The target is the bacterial molybdopterin synthase sulfur carrier subunit, a small protein that delivers sulfur for molybdenum cofactor synthesis. The site is a mostly helical surface, with a patch of small nonpolar residues bordered by charged ones, and the binder is a nanobody.

Target sequence: MRVRYFAWLRSRLNRAEEAVAPPPGVTTLNGLIDYLATLSPGHAAVFEDRSVIRAAINQVFADLDASFAPGDEVAFFPPVTGG

Starting nanobody: QVQLVESGGGSVQPGESLRLSCQASGRSVSEYSMAWYRQAPGKQRELVARISRTGRIIYGDSAWGRFTISRDNTRNTVYLQMTSLNVEDTAVYYCNGVRLDYDRDGKIYNYWGRGTQVTVSS

Co-folded model of the target and the binder:
């Protein structure tokens, strides 16, 4: 599957996207974040506070409890900062 | 700004237990996502266990069911309790502390200790 990063997530991970293969049984965005946090200290830092992380599945906003399918594209980004 | 010093490594036989300690100074371990990583000869460094600032624990594949990470804020120390050790656990074990500073556009501060050797052999 493909994961995309925007804003400070992209800059701090030094990548706009990556292909990942989470283990079987990882079906929710919270579970995916748990898996992504194992990949490096940078990933762990970026995903430390989920209250400042928003997500979309196939370009549709989703809660972190939402389920995704193996072929989906998931995006992570900060909340709107328009002030 | 945090210094990390590992201790508790050594040589043990298969099936034995060992507890590693990571003493921090300069800042509190409560300010960091703290982790243990290990690197065996010829292998990439891999996550063993991580404990977040809020106490969420994530284990790497190698630690499943055998290792426990804990944090003692009073002693400014992170521990790795290892049980049922086998030869494949032979590696240098590193303490890691990482934090993200939202006031600085998400800047990541990432610190490592020098490592402590764990050797499991018959």
């Amino acid at each position: 599957m493909r994961v995309r990063y925007f804003a400070w997530l992209r800059s701090r991970l030094n990548r706009a996207e990556e292909a990942v293969a989470p283990p079987p049984g990882v079906t929710t965005l919270n579970g995916l974040i748990d898996y992504l946090a194992t990949l490096s200290p940078g990933h762990a830092a970026v995903f430390e506070d989920r209250s400042v992380i928003r997500a979309a599945i196939n370009q549709v906003f989703a809660d972190l409890d939402a389920s995704f399918a193996p072929g989906d594209e998931v995006a992570f980004f900060p909340p709107v900062t328009g002030g | 700004q945090v210094q990390l010093v590992e201790s508790g490594g050594g040589s043990v036989q298969p099936g034995e237990s060992l507890r590693l300690s990571c003493q921090a100074s300069g800042r509190s371990v409560s300010e960091y996502s703290m982790a243990w990583y290990r690197q065996a000869p010829g292998k990439q460094r891999e996550l063993v266990a991580r404990i977040s600032r809020t106490g969420r624990i994530i284990y790497g594949d190698s630690a499943w069911g055998r290792f426990t990470i804990s944090r003692d804020n009073t002693r400014n120390t992170v521990y790795l309790q290892m049980t049922s050790l086998n030869v494949e656990d032979t590696a240098v074990y590193y303490c890691n502390g990482v934090r993200l500073d939202y006031d600085r556009d998400g800047k990541i501060y990432n610190y490592w200790g020098r490592g402590t050797q764990v050797t499991v052999s018959s």

Numbering is sequential along each chain, not by an antibody scheme. Every structure and binding change here is a computational prediction, not an observation.

At the start, the target's Pro41 is surrounded by the binder's framework Tyr37 and Trp112 and CDR3 Asn96, Val98 and Asn110. Further along, CDR3 reaches the target's Trp8, Arg12 and Ala45, while CDR2 Arg53 and Arg56 form salt bridges to the target's Glu48 and Asp34, respectively. Each mutant is built on the incumbent, the best design so far, and compared with it.

The first mutant combines p.Ile58Leu in CDR2 with p.Asp101Asn in CDR3, and predicted affinity rises. Where isoleucine only grazes the target's Asp34, Ala37 and Thr38, leucine packs against them, perhaps because it branches farther from the backbone. Position 101 has no stable contact either way. The binder's Leu100 trades the target's Val46 for Arg12, and its Asp105 loses both salt bridge and backbone hydrogen bond to that arginine. Neither swap is isolated, and both carry forward.

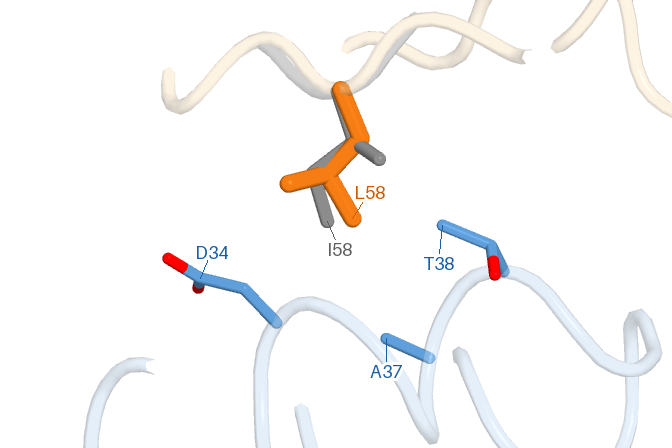
The p.Ile58Leu swap beside the target's Asp34, Ala37 and Thr38, with the old side chain gray, the new one orange and target residues blue. Here and below, any dashes link polar atoms that lie close in one sampled model; a bond that most other predictions lack is treated as absent in the text.

In CDR2, p.Ser52Met is predicted to stabilize the complex. Serine hardly reaches the target's Glu48, whereas methionine packs on it, plausibly along the nonpolar stem of the glutamate. The binder's Thr54 also gains a backbone hydrogen bond to Glu48. This becomes the incumbent.

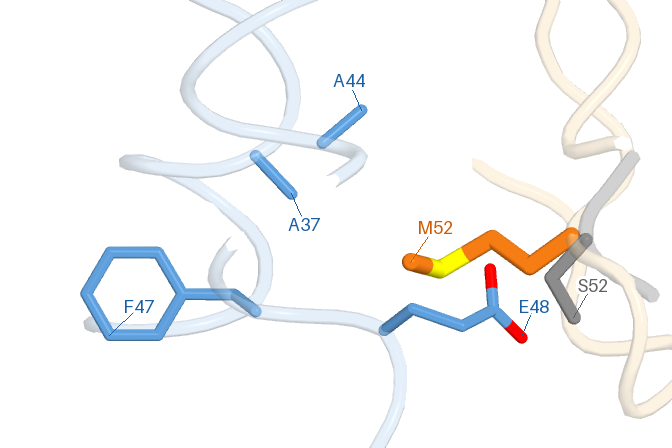
The p.Ser52Met swap with the target's Ala37, Ala44, Phe47 and Glu48.

The CDR3 swap p.Gly106Ala gives a poorer predicted binder. Glycine only brushes the target's Arg12 and alanine makes a backbone hydrogen bond to it, so the contacts do not explain the loss. Glycine stays.

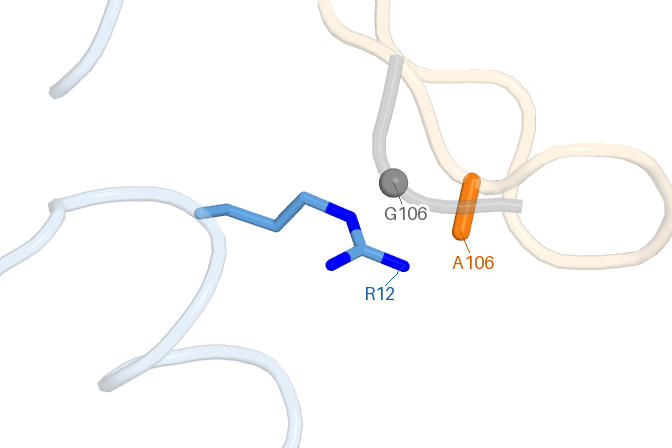
The p.Gly106Ala swap beside the target's Arg12.

Pairing p.Met52Tyr in CDR2 with p.Ile108Glu in CDR3 is computed to be unfavorable. The nanobody docks differently: position 52 leaves the target's Glu48 for its Ile57, Asn58 and Val60, and position 108 leaves its Arg12, Gly42 and Ala45 for Phe61. A rigid ring replacing a flexible chain, or a charge replacing a nonpolar contact, could each upset the earlier fit. Neither is kept.

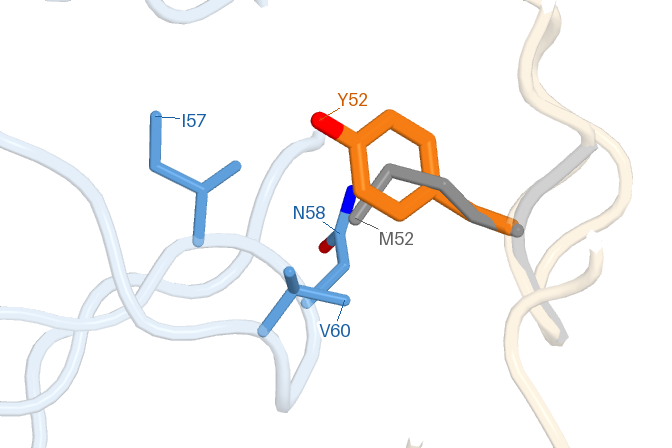
The p.Met52Tyr swap with the target's Ile57, Asn58 and Val60, the old binder overlaid on the new pose.

On its own, p.Val98Ile in CDR3 is predicted to be severely damaging. Valine sits against the target's Pro41 and Ala45, and with just one more methylene the nanobody can no longer be placed reliably. I infer that this spot has very little spare room, and valine stays.

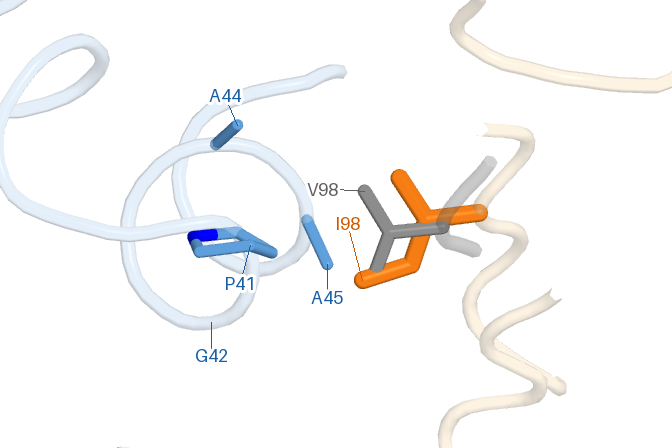
The p.Val98Ile swap among the target's Pro41, Gly42, Ala44 and Ala45.

With p.Arg50Phe in CDR2 and p.Gly106Tyr in CDR3, predicted affinity falls steeply. The binder's Arg50 had rested on the target's Ala44, and its Gly106 had skimmed Arg12, but this mutant has no dependable binding mode. Either aromatic ring might be hard to accommodate, and both are dropped.

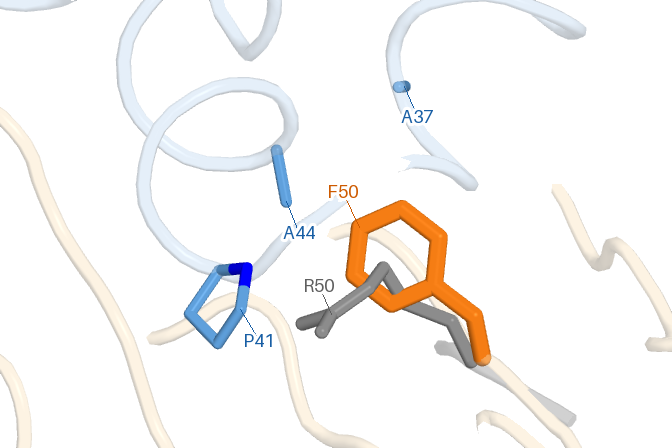
The p.Arg50Phe swap near the target's Ala37, Pro41 and Ala44.

The CDR2 pair p.Arg53Phe and p.Leu58Asp is predicted to destabilize the complex greatly. No trustworthy placement emerges, so only the old contacts can guide us. Phenylalanine removes a positive charge beside the target's Glu48, while aspartate puts a negative one where leucine packed on the target's Asp34, Ala37 and Thr38. Either could be responsible, and the incumbent stands.

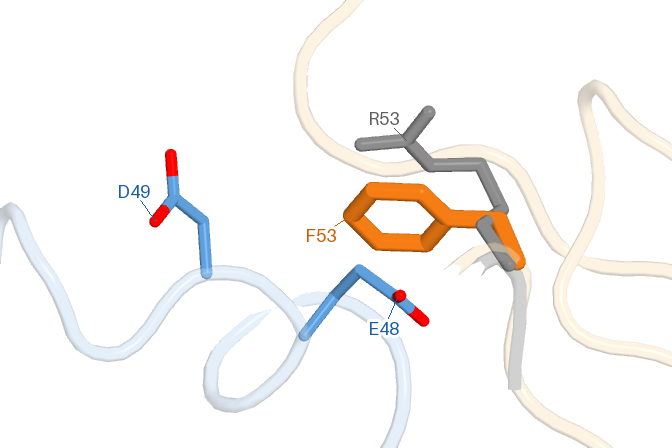
The p.Arg53Phe swap near the target's Glu48 and Asp49, overlaid on the earlier design's pose.

Also in CDR2, p.Thr54Ala is computed to be favorable. Both residues make the backbone hydrogen bond to the target's Glu48, so the threonine side chain appears dispensable, though the contacts do not reveal why losing it helps. Alanine carries forward.

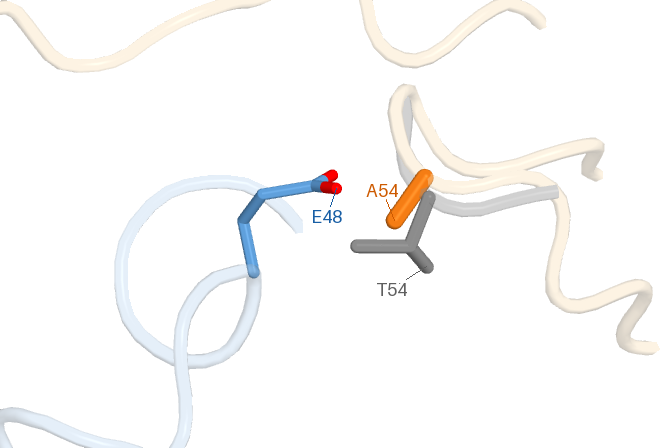
The p.Thr54Ala swap beside the target's Glu48.

Predicted affinity falls with p.Arg99Gly and p.Leu100Ile, both in CDR3. Position 99 gives up a faint contact with the target's Ala45. Isoleucine keeps leucine's packing on the target's Arg12 and Ala45 but misses Trp8, and the binder's Tyr102 comes away from the target's Trp8 and Val52. Glycine's flexibility or isoleucine's branching may shift the loop, and neither swap is retained.

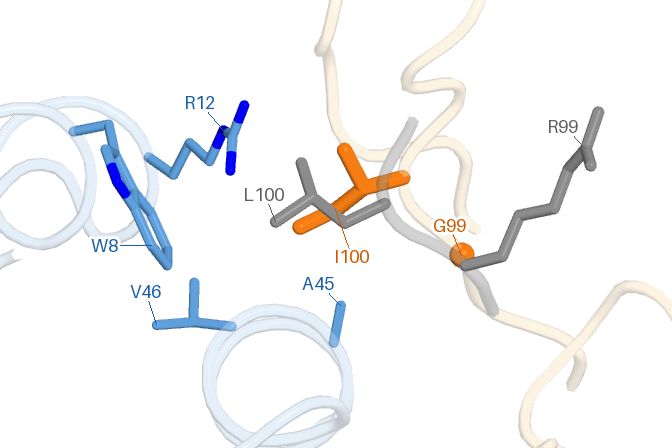
The p.Arg99Gly and p.Leu100Ile swaps with the target's Trp8, Arg12, Ala45 and Val46.

A mutant carrying p.Val98Leu and p.Tyr102Val in CDR3 is a far poorer predicted binder. Its position on the target is uncertain. Valine cannot reproduce the reach of the binder's Tyr102, which packs on the target's Trp8, Asp49 and Val52 and hydrogen-bonds to the Asp49 backbone. Leucine also enlarges the residue facing the target's Pro41 and Ala45, which might be enough by itself. Both are discarded.

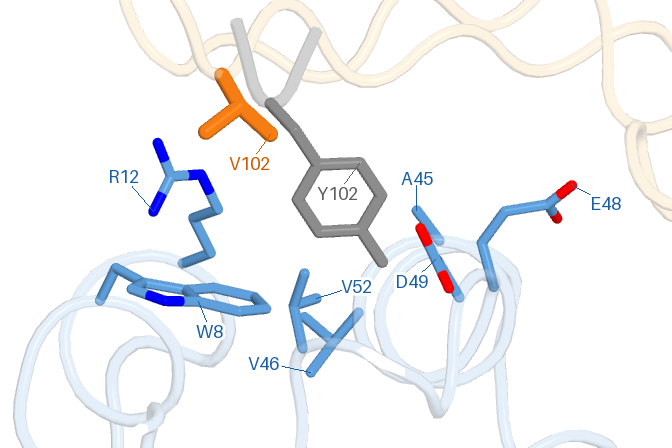
The p.Tyr102Val swap with target residues including Trp8, Asp49 and Val52.

Together, p.Arg104Asp and p.Gly106Thr in CDR3 are predicted to be advantageous. Arginine had no lasting contact, while aspartate lightly touches the target's Arg12, where a negative charge should be more welcome. Threonine packs on the target's Ser11, replacing the backbone hydrogen bond to Arg12 that glycine makes in the incumbent. The loop's contacts reorganize: the binder's Asn101 and Lys107 gain backbone hydrogen bonds to Arg12, its Asp105 takes over the target's Trp8 from Leu100 and Tyr102, and Tyr102 also leaves the target's Val52. The credit cannot be divided, but position 106 evidently need not be glycine. Both swaps join the incumbent.

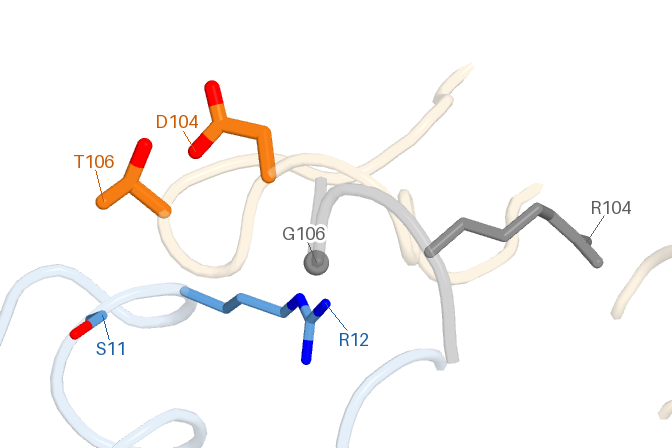
The p.Arg104Asp and p.Gly106Thr swaps with the target's Ser11 and Arg12, the old binder overlaid on the new pose.

Back in CDR2, p.Arg50Met is predicted to destabilize the complex. Methionine still packs on the target's Ala44, but the binder's Met52 loses the target's Ala44 and Glu48, and its Arg53 exchanges a backbone hydrogen bond to Glu48 for a salt bridge. New packing by the binder's Arg56 on Asp34 and Val98 on Ala44 apparently does not compensate. The arginine may help hold CDR2 in position, and it stays.

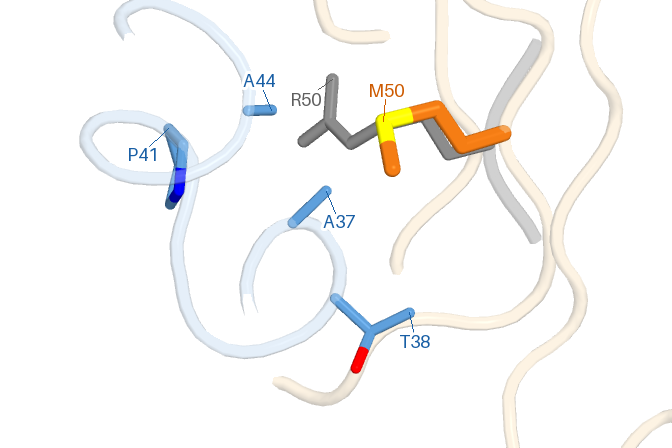
The p.Arg50Met swap with the target's Ala37, Thr38, Pro41 and Ala44.

The CDR2 swap p.Arg53Lys leaves predicted affinity about the same. Lysine keeps the packing and backbone hydrogen bond to the target's Glu48, suggesting that either long, basic side chain will serve. The incumbent keeps arginine.

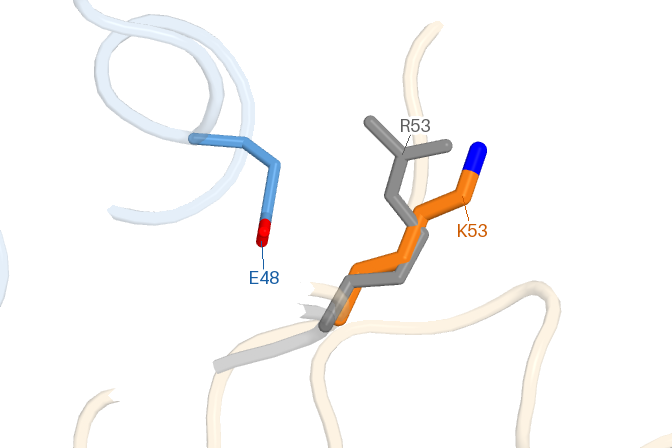
The p.Arg53Lys swap beside the target's Glu48.

Restoring the original CDR3 residue with p.Asn101Asp is predicted to be tolerated, with no real change. The backbone hydrogen bond to the target's Arg12 survives in this similarly sized residue, and the binder's Ile108 picks up the target's Gly42. This hints that Leu58 mattered more in the first mutant, although the loop has changed since. Asparagine stays.

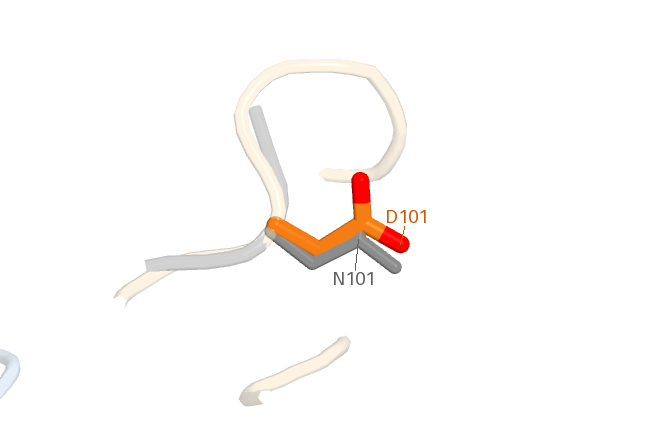
The p.Asn101Asp swap, with no target residue near enough to be drawn.

Combining p.Ser33Asp in CDR1 with p.Asn101Arg in CDR3 is computed to be highly unfavorable. The complex has no well-defined arrangement. Serine lay at the edge of the target's Ala44 and Glu48, and asparagine made a backbone hydrogen bond to its Arg12, so each swap could bring like charges together. Neither is adopted.

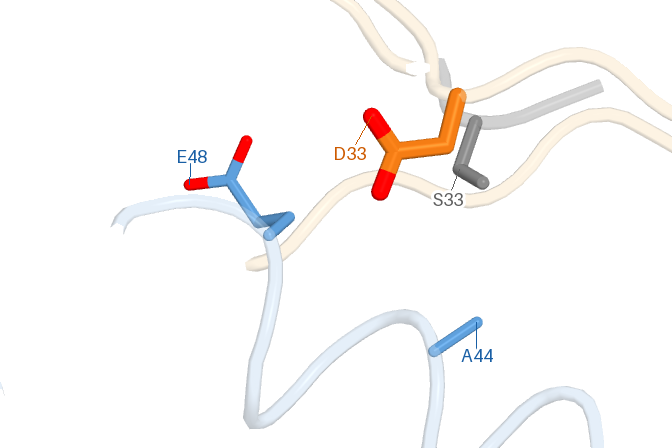
The p.Ser33Asp swap near the target's Ala44 and Glu48.

For p.Val98Met with p.Asn101Glu, both in CDR3, predicted affinity drops sharply. The nanobody finds no convincing seat on the target. Since position 101, by the target's Arg12, accepts aspartate's charge, I suspect crowding by methionine at the target's Pro41 and Ala45, though glutamate's extra length may contribute. The incumbent remains.

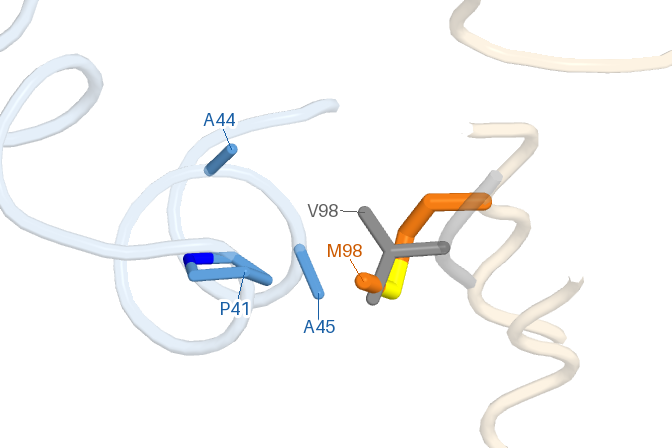
The p.Val98Met swap with the target's Pro41, Ala44 and Ala45.

The mutant with p.Arg50Glu in CDR2 and p.Tyr102Thr in CDR3 is predicted to be very damaging. Its docking is too uncertain to yield contacts. The binder's Tyr102 now only grazes the target's Arg12, so charge reversal over the target's Ala44 seems the likelier cause, but the swaps are not separated. Neither is kept.

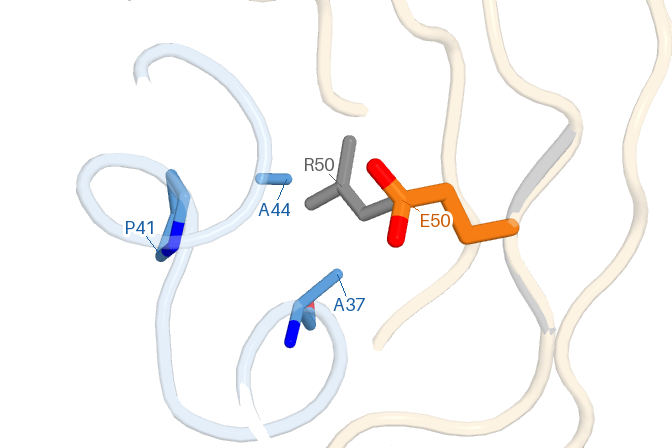
The p.Arg50Glu swap near the target's Ala37, Pro41 and Ala44, overlaid on the earlier design's pose.

The best design overall carries p.Ser52Met, p.Thr54Ala, p.Ile58Leu, p.Asp101Asn, p.Arg104Asp and p.Gly106Thr. It is a far better predicted binder than the start, with a confidently modelled interface.

Final nanobody: QVQLVESGGGSVQPGESLRLSCQASGRSVSEYSMAWYRQAPGKQRELVARIMRAGRILYGDSAWGRFTISRDNTRNTVYLQMTSLNVEDTAVYYCNGVRLNYDDDTKIYNYWGRGTQVTVSS

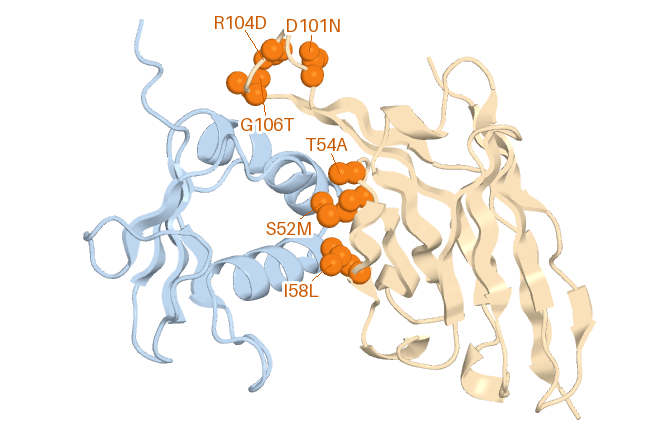
The whole final complex, with the target pale blue, the binder pale orange and side chains that differ from the start as orange spheres.

The predictions favor a snug fit around the target's Pro41 and Ala45, with valine at binder position 98 alongside Tyr37, Asn96, Asn110 and Trp112, whose contacts persist but were never varied. In CDR2 they favor arginine at 50 over the target's Ala44, flexible methionine at 52 against Ala44 and Glu48, arginine or lysine at 53, alanine at 54, and leucine at 58 on the target's Asp34, Ala37 and Thr38. Around the target's Trp8, Ser11 and Arg12, they favor a CDR3 with nonpolar Leu100 and Ile108, asparagine or aspartate at 101, and Asp104 together with Thr106. The clearest things to avoid are enlarging binder position 98 and replacing its Arg50. Acidic residues facing the target's Asp34 or Glu48, and a basic one at binder position 101 near the target's Arg12, also look unfavorable, though that evidence comes only from paired swaps.